# A nanobody against a Thermus DUF3234 protein

## The starting design

The starting design was a 118-residue nanobody (VHH) set against a DUF3234 domain-containing protein from Thermus. Nothing was tested at the bench, so every structure and every change in binding described here came from computation.

Target sequence: MAPDLSGTWYVLEGDPGEHLVVEALGERLSGIWTSRELAEAFLAHHPHLGMRVSALESRALKEAYLRALGMLQVEAVMVDYRPGTHRAQVARVKDLLEEVRRA

Starting binder: QVQLVESGGGLVQPGGSLRLSCAASGFTFSSYSMNWYRQVPGQGLEWVTSIKRSGRTLYADSVKGRFTVSRDNPKSTVSLQMNSLKPEDTGVYYCMAIDVLNLNDKHWGQGTQVTVSS

Computed backbone of the complex, before any changes:
Amino acid sequence: MAPDLSGTWYVLEGDPGEHLVVEALGERLSGIWTSRELAEAFLAHHPHLGMRVSALESRALKEAYLRALGMLQVEAVMVDYRPGTHRAQVARVKDLLEEVRRA
Amino acid sequence: QVQLVESGGGLVQPGGSLRLSCAASGFTFSSYSMNWYRQVPGQGLEWVTSIKRSGRTLYADSVKGRFTVSRDNPKSTVSLQMNSLKPEDTGVYYCMAIDVLNLNDKHWGQGTQVTVSS
């Protein structure tokens, strides 16, 4: 089942050029959260990151994020990942890019 | 072979100061964020401070204004100056290196004991 990412995306950004990357499931992954509260909850468990939550409210911002992930060789994202859980929905960057362009 | 070796721990009275050092080898030091964690007796690991590869510093609320982290990239060392020490700062202090572009690439030191007691 594909996650519903039609609304605002909340993502993590740090110093210029820094995005979240985690190796899991044999892949390099970043994250998208569907609420600010969920993204902030993840950050609370990783204070060493020094990142902030950014809202991607437009198609252009979403596309720019997905392209930045591609440059970091990140091909998938965890959606609404909660620390302490062993499951997360995963979406492919290329599939999201197609969806963003059609919307 | 990756190594992180902490030093500078010891016994100090409340209100005193101590300086920890962490010497790194076996990886490209300047590419990593450097971190201090502490293990307080009876509790889990607690993040204390970080210094990013950019030099930006981050501190836990409990140590802000008392602790100062710094790094010396040419010497591959990170230091933690701890002032106005309190009994609750007692614990084993660990140095940890992480590549911020890959959070699974973590390296830990073996720890150094800090005891704050009268």
């Amino acid at each position: 089942m594909a996650p519903d990412l039609s609304g605002t995306w909340y993502v993590l950004e740090g110093d210029p050029g820094e995005h979240l990357v985690v190796e899991a499931l044999g892949e390099r992954l970043s994250g998208i959260w569907t609420s600010r509260e969920l993204a902030e909850a993840f950050l609370a468990h990783h204070p060493h990151l020094g990142m902030r939550v950014s809202a991607l409210e437009s198609r252009a911002l979403k596309e720019a994020y997905l392209r930045a992930l591609g440059m970091l060789q990140v091909e998938a994202v965890m959606v609404d990942y909660r620390p302490g859980t062993h499951r997360a929905q995963v979406a492919r960057v290329k599939d999201l890019l197609e969806e963003v362009r059609r919307a | 072979q990756v190594q992180l070796v902490e030093s500078g721990g010891g016994l100090v009275q409340p209100g005193g100061s101590l300086r920890l050092s962490c010497a790194a080898s076996g990886f490209t030091f300047s590419s990593y964020s450097m971190n201090w964690y502490r293990q307080v007796p009876g509790q889990g690991l607690e993040w204390v401070t970080s210094i990013k590869r950019s030099g930006r510093t981050l501190y836990a609320d409990s140590v802000k204004g008392r602790f100062t982290v710094s790094r010396d990239n040419p010497k591959s060392t990170v230091s933690l100056q701890m002032n106005s020490l309190k009994p609750e700062d007692t614990g084993v202090y660990y140095c940890m290196a992480i590549d911020v572009l890959n959070l699974n690439d973590k390296h830990w030191g073996q720890g150094t004991q800090v005891t704050v007691s009268s």

Residues are numbered sequentially along each chain, without an antibody numbering scheme.

The binder sat on the target with CDR2, CDR3 and part of its framework. Framework residue Tyr37 hydrogen-bonded to target His48, and Trp47 lay against target Pro47 and His48. In CDR2, Lys52 and Arg56 formed salt bridges with target Glu18 and Asp15 respectively. CDR3 ran along the target from Glu18 to Glu23. Each mutant was made from the best design up to that point, called the current lead, and compared with it.

## CDR2 and the middle of CDR3

The first edit was R56H. Binder Arg56 paired with target Asp15 and hydrogen-bonded to the backbone of target Gly50, although it also lay near the like-charged target Arg52. The mutant was predicted to bind worse and was dropped. It had no reliable pose from which to read contacts. Histidine is shorter and mostly neutral, so it probably could not replace the salt bridge.

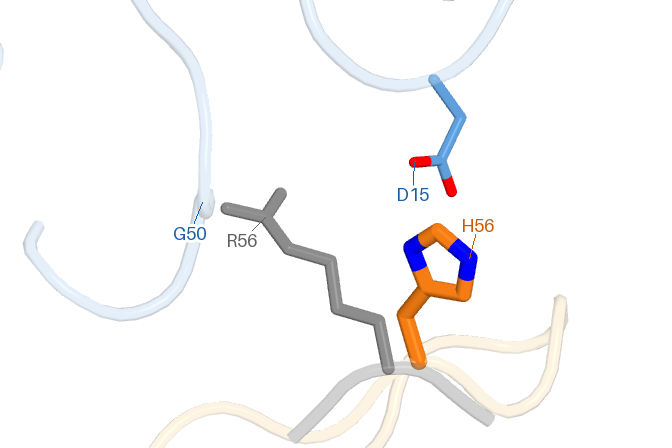
R56H is shown near target Asp15 and Gly50, with the old side chain in gray, the new one in orange and target residues in blue. Each close-up shows one of several predicted models, with close polar atoms joined by dashes; the discussion ignores those that don't recur across predictions.

The next mutant combined K52D, L101H and N104G. Binder Lys52 lay against target Asp15, paired with Glu18 and bonded to the Leu49 backbone. Leu101 grazed target Val21 and Arg28, and Asn104 bonded to the backbone of target Glu23. Predicted binding was far looser, and the placement was uncertain. An aspartate facing acidic target residues was a plausible cause, but the edits were not separated.

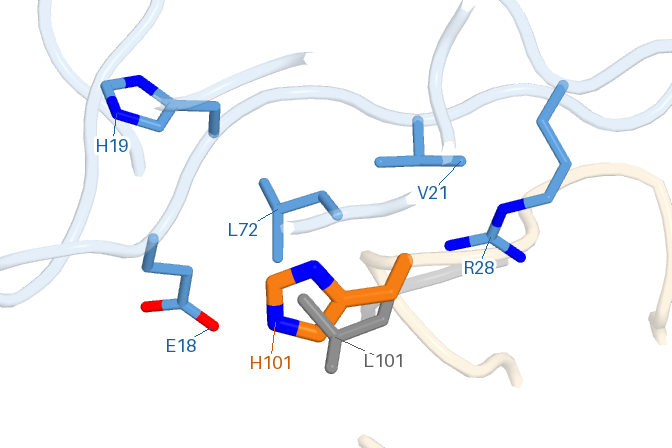
L101H is shown with target Glu18, His19, Val21, Arg28 and Leu72.

S50R replaced a CDR2 serine that only brushed target His48. Relative to the current lead, it gave a much poorer predicted binder, with no dependable pose. A light contact need not mean spare room, and arginine may have been too large for this spot.

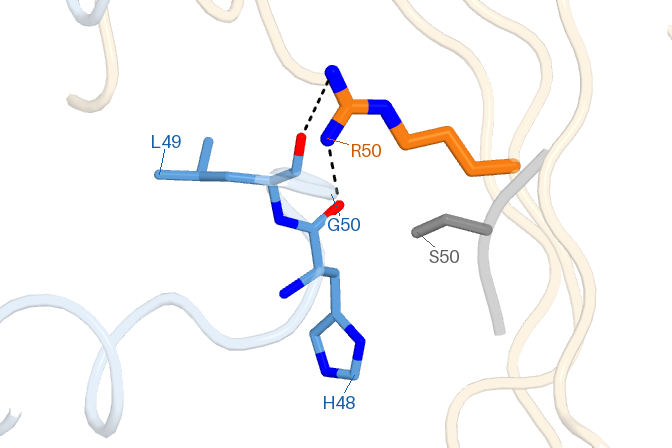
S50R is shown beside target His48, Leu49 and Gly50.

I98V, L101F and L103I were made together in CDR3. Ile98 skimmed target His48, and Leu101 skimmed Val21 and Arg28. Leu103 rested on target Val22 and Leu49 and shared a backbone hydrogen bond with Val21. This mutant was predicted to stick better and became the current lead.

Val98 remained marginal. Phe101 packed against target Glu18 and Leu72 and made a backbone hydrogen bond to Arg28, while Ile103 kept the leucine's contacts and added target Leu20. Fuller nonpolar packing was the likely benefit, though no single edit could be credited.

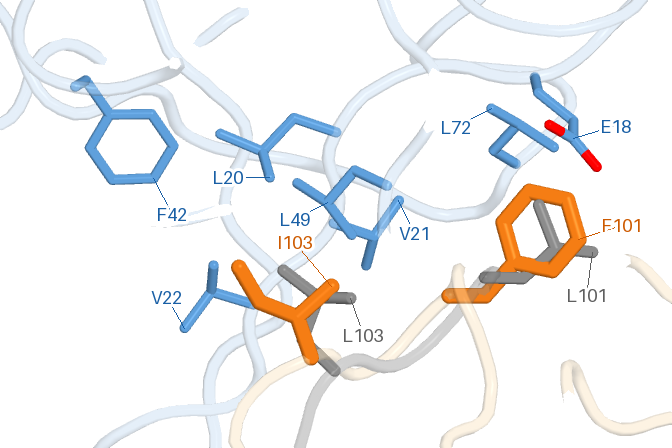
L103I and L101F are shown among target Glu18, Leu20, Val21, Val22, Phe42, Leu49 and Leu72.

S50D put an acidic group in place of the binder serine that brushed target His48. The mutant was computed to bind far worse and was discarded, with its pose unresolved. Since both charges had now fared badly here, the position probably lacked the room or water access that a larger, charged side chain needs.

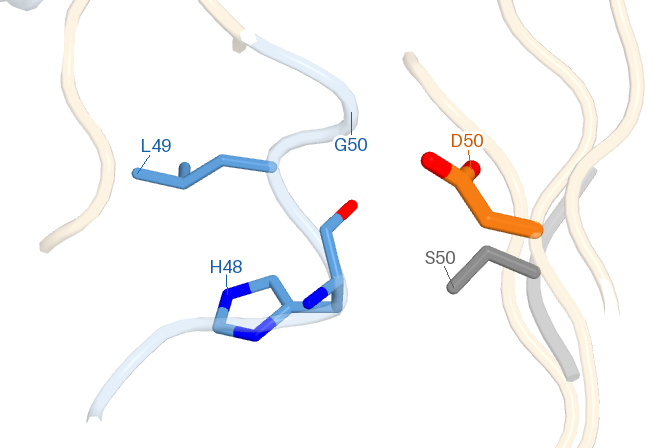
S50D is shown beside target His48, Leu49 and Gly50.

## CDR3 along Glu18 to Glu23, and the adjoining CDR2

V100A trimmed the binder valine that rested against target Glu18. The model had this mutant binding more loosely. Ala100 made no consistent contact, suggesting that a methyl group was too short to reach. Although glutamate ends in a charge, its carbon stem offers a surface for nonpolar packing.

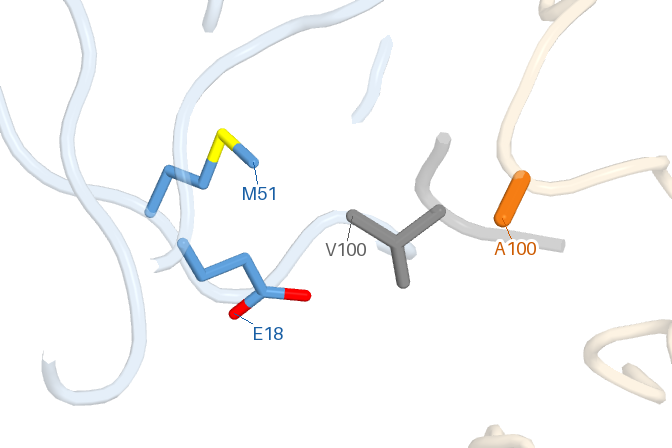
V100A is shown with target Glu18 and Met51.

K52R and R56L changed both of these basic CDR2 residues at once. In the current lead, Lys52 bridged target Asp15 and Glu18 and bonded to the Leu49 backbone, while Arg56 engaged Asp15 and the Gly50 backbone. The pair made a poorer predicted binder.

Arg52 packed against target Gly14, Asp15 and Gly50, paired with Asp15 and bonded to the Gly50 backbone. Leu56 had no lasting contact, and binder Tyr37 and Lys106 gained packing on target His48. The new arginine seemed to take over the role of Arg56 while leaving Glu18 without its lysine partner, which may explain the net loss.

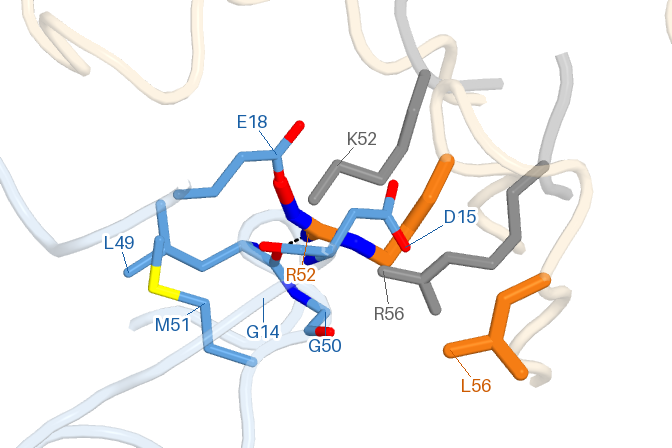
K52R and R56L are shown with target Gly14, Asp15, Glu18, Leu49, Gly50 and Met51.

N102H altered the binder asparagine that lay against target Glu23 and hydrogen-bonded to its backbone. This mutant was expected to stick far worse than the current lead, and it could not be placed with confidence. The bulkier ring may have failed to reproduce the fit and bonding geometry of the small amide.

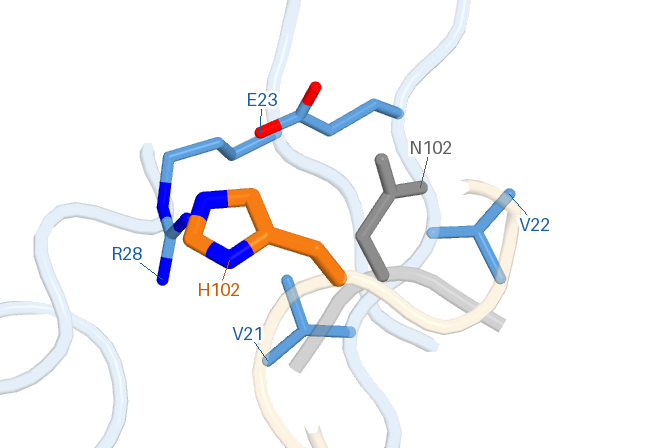
N102H is shown with target Val21, Val22, Glu23 and Arg28.

S50D returned alongside I103L. Ser50 was in light contact with target His48, and Ile103 covered target Leu20, Val22 and Leu49 while bonding backbone to backbone with Val21. Predicted binding was far worse, with no trustworthy pose, and the mutant was set aside. S50D alone had done the same, so little could be learned about restoring the leucine.

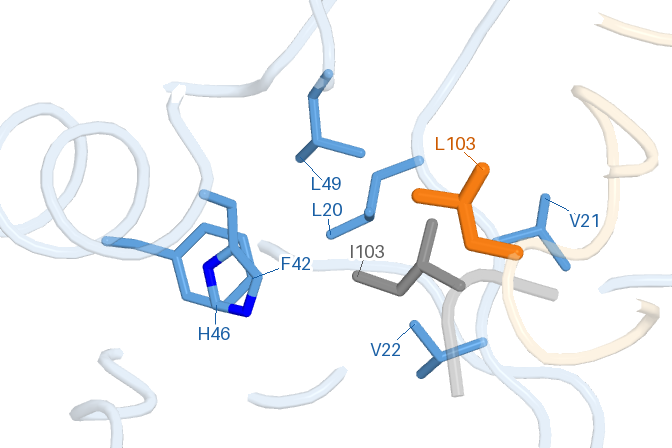
I103L is shown among target Leu20, Val21, Val22, Phe42, His46 and Leu49.

V100P placed proline where the binder valine met target Glu18. Predicted binding was about level with the current lead, which was retained. Pro100 only grazed target Glu18 and His19. Its nonpolar ring may have stiffened the loop enough to offset the lighter contact, but the contacts alone did not explain the tie.

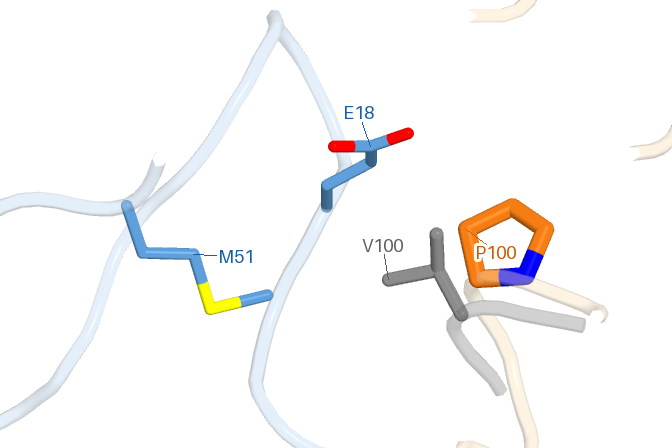
V100P is shown with target Glu18 and Met51.

V100I lengthened that same valine, still resting on target Glu18, by one carbon. The edit made a better predicted binder, and this mutant became the current lead. Ile100 kept the Glu18 contact and also reached target Met51. Together with the alanine result, this suggested that the site rewarded nonpolar reach.

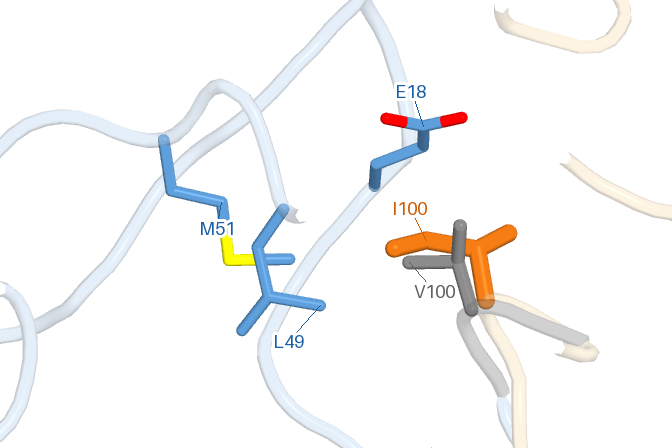
V100I is shown with target Glu18, Leu49 and Met51.

M96N and N102R came next. Binder Met96 packed against target His48, and Asn102 lay on target Glu23 and bonded to its backbone. The mutant was predicted to stick far worse, and no firm pose emerged. An arginine near a glutamate was no guarantee of a useful pairing. Crowding at 102 or lost packing at 96 could each have been responsible.

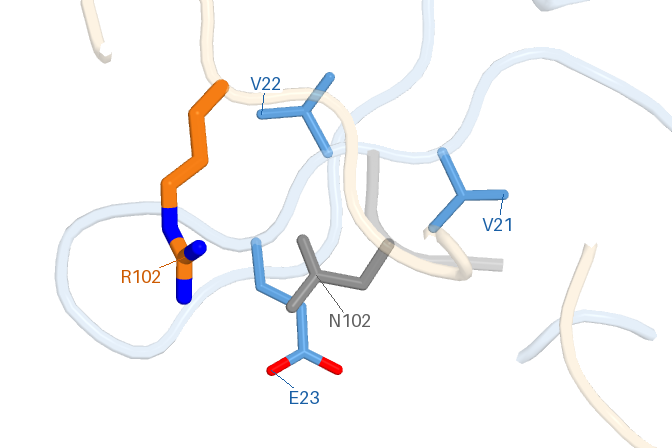
N102R is shown near target Val21, Val22 and Glu23, with the mutant laid onto the earlier design's pose.

Another mutant carried S54T, R56Q and N102L. Binder Ser54 hydrogen-bonded to target Asp15, Arg56 held Asp15 and the Gly50 backbone, and Asn102 held Glu23. It was computed to bind far worse and was rejected, its position on the target left in doubt. Removing both the charge at 56 and the amide at 102 probably weakened separate polar anchors, although the share of each edit was unknown.

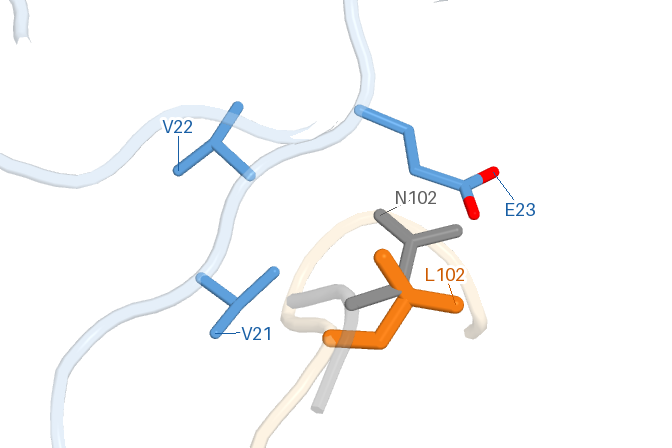
N102L is shown with target Val21, Val22 and Glu23.

I100N exchanged the binder isoleucine lying on target Glu18 and Met51 for a polar residue of similar size. Modelled binding was far looser. Asn100 hydrogen-bonded to Glu18, and binder Phe101 gained packing on target Val21. However, the Met51 contact disappeared, binder Lys52 let go of Asp15, and binder Arg53 lost a salt bridge to Glu18. The new hydrogen bond apparently could not repay the lost packing and the disturbance to CDR2.

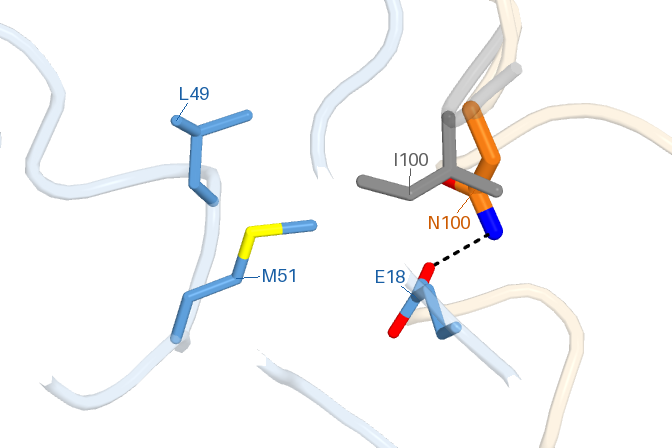
I100N is shown with target Glu18, Leu49 and Met51.

## CDR1 and the contacts around Asp15 and Glu23

N35S and N104T were introduced together. Asn35 in CDR1 made glancing contact with target His48, and Asn104 bonded to the backbone of target Glu23. The combination gave a better predicted binder and was carried forward as the current lead.

Ser35 and Thr104 made the same contacts as their predecessors, while binder Asn102 gained a hydrogen bond to Glu23 and stopped packing against it. These small shifts did not clearly account for the gain, and neither edit was tried alone.

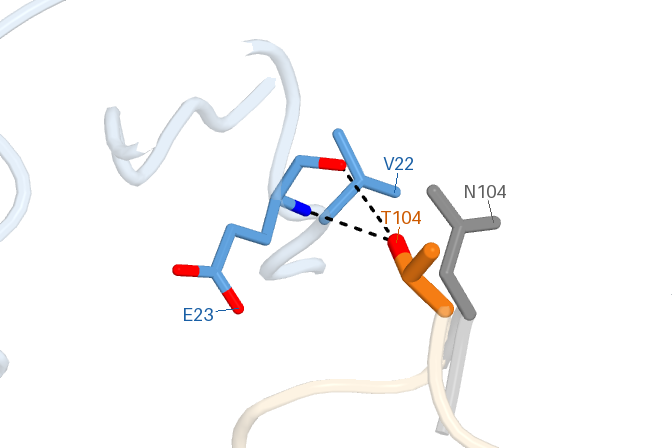
N104T is shown with target Val22 and Glu23.

R56H was then combined with F101M and N102T. Arg56 engaged target Asp15 and Gly50, Phe101 contacted target Glu18, Leu72 and Arg28, and Asn102 bonded to target Glu23. The binder bearing these edits was predicted to stick far worse than the current lead.

His56 made only a hydrogen bond to Asp15. Met101 packed on target Glu18, Leu49 and Met51, and both it and Thr102 bonded to the Val21 backbone. Binder Ile103 reached target Phe42 and His46, and binder Asp99 came close to the similarly charged Glu23. Packing of binder Lys52 on Asp15 and Met96 on His48 was lost, as was the salt bridge from binder Arg53 to Glu18. CDR3 appeared to have shifted along the target, gaining contacts at the cost of favorable charge pairs.

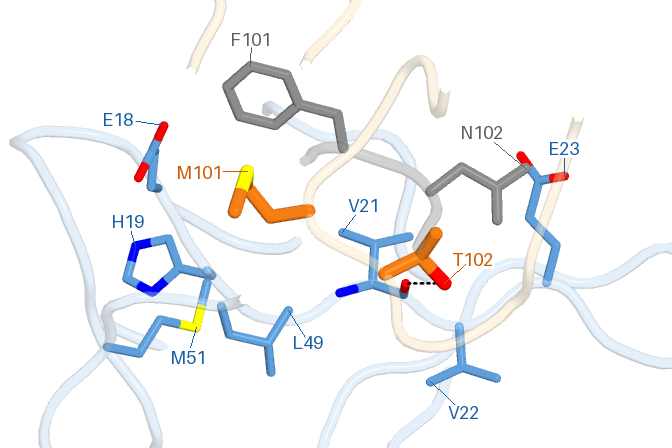
F101M and N102T are shown with target Glu18, His19, Val21, Val22, Glu23, Leu49 and Met51.

S31G removed a CDR1 side chain that had no regular contact with the target. The prediction showed neither gain nor loss, and the edit was not kept. Gly31 also stayed clear of the target, which probably explained the indifference, although binder Thr104 picked up packing on Glu23.

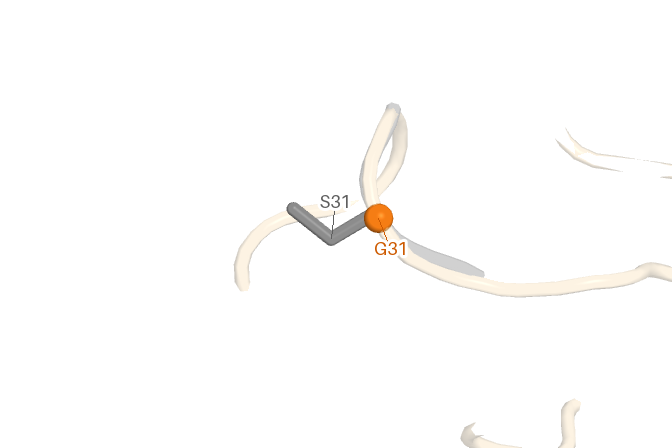
S31G is shown with no target residue close enough to be drawn.

R56K, L58T and T104F made up a further mutant. Arg56 held target Asp15 and the Gly50 backbone, Leu58 lay over Gly50, and Thr104 bonded to the Glu23 backbone. Predicted binding was far looser, and the pose was unsettled. Lysine preserved the charge but not arginine's shape, threonine offered less nonpolar cover, and phenylalanine added bulk without a hydroxyl. Any of these could have contributed.

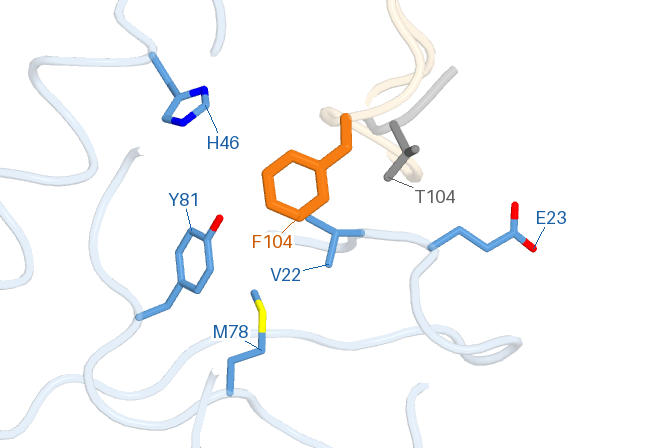
T104F is shown with target Val22, Glu23, His46, Met78 and Tyr81.

## The whole interface

The best design overall carried N35S, I98V, V100I, L101F, L103I and N104T. It was predicted to bind far better than the start, with a confidently modelled interface.

Final binder: QVQLVESGGGLVQPGGSLRLSCAASGFTFSSYSMSWYRQVPGQGLEWVTSIKRSGRTLYADSVKGRFTVSRDNPKSTVSLQMNSLKPEDTGVYYCMAVDIFNITDKHWGQGTQVTVSS

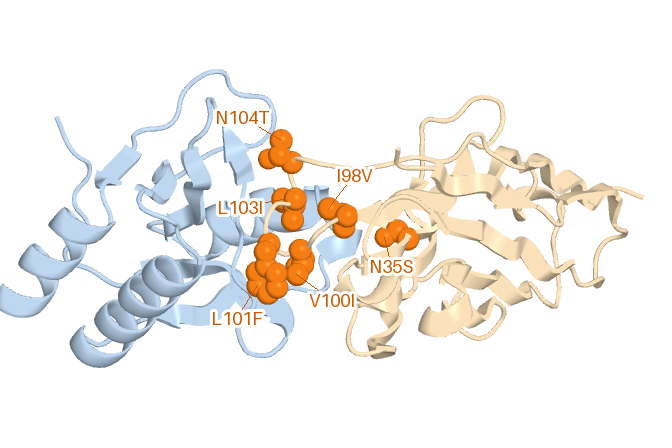
The final complex is shown with the target in pale blue, the binder in pale orange and the side chains that differ from the start as orange spheres.

## What the target wants from a binder

The predictions favored a basic CDR2 facing target Asp15 and Glu18, with binder Lys52, Arg53 and Arg56 supplying salt bridges and Ser54 a hydrogen bond. Every mutant that replaced Arg56 fared worse. Around target His48, the favored arrangement kept binder Tyr37, Trp47 and Met96, with the small Ser50 bonding to the His48 backbone and Leu58 covering nearby Gly50.

In CDR3, the predictions favored nonpolar packing followed by compact polar contacts. Ile100 reached target Glu18, Leu49 and Met51, and was the only improvement isolated as a single edit. Phe101 against Glu18 and Leu72, and Ile103 against Leu20, Val22 and Leu49, were supported as part of a group. Asn102 and Thr104 provided hydrogen bonds to target Glu23.

The predictions argued against a charged residue at binder position 50, a very short or polar one at 100, replacing Asn102, and thinning the positive charge of CDR2. New contacts were not enough when they came at the expense of the salt bridges to target Asp15 and Glu18.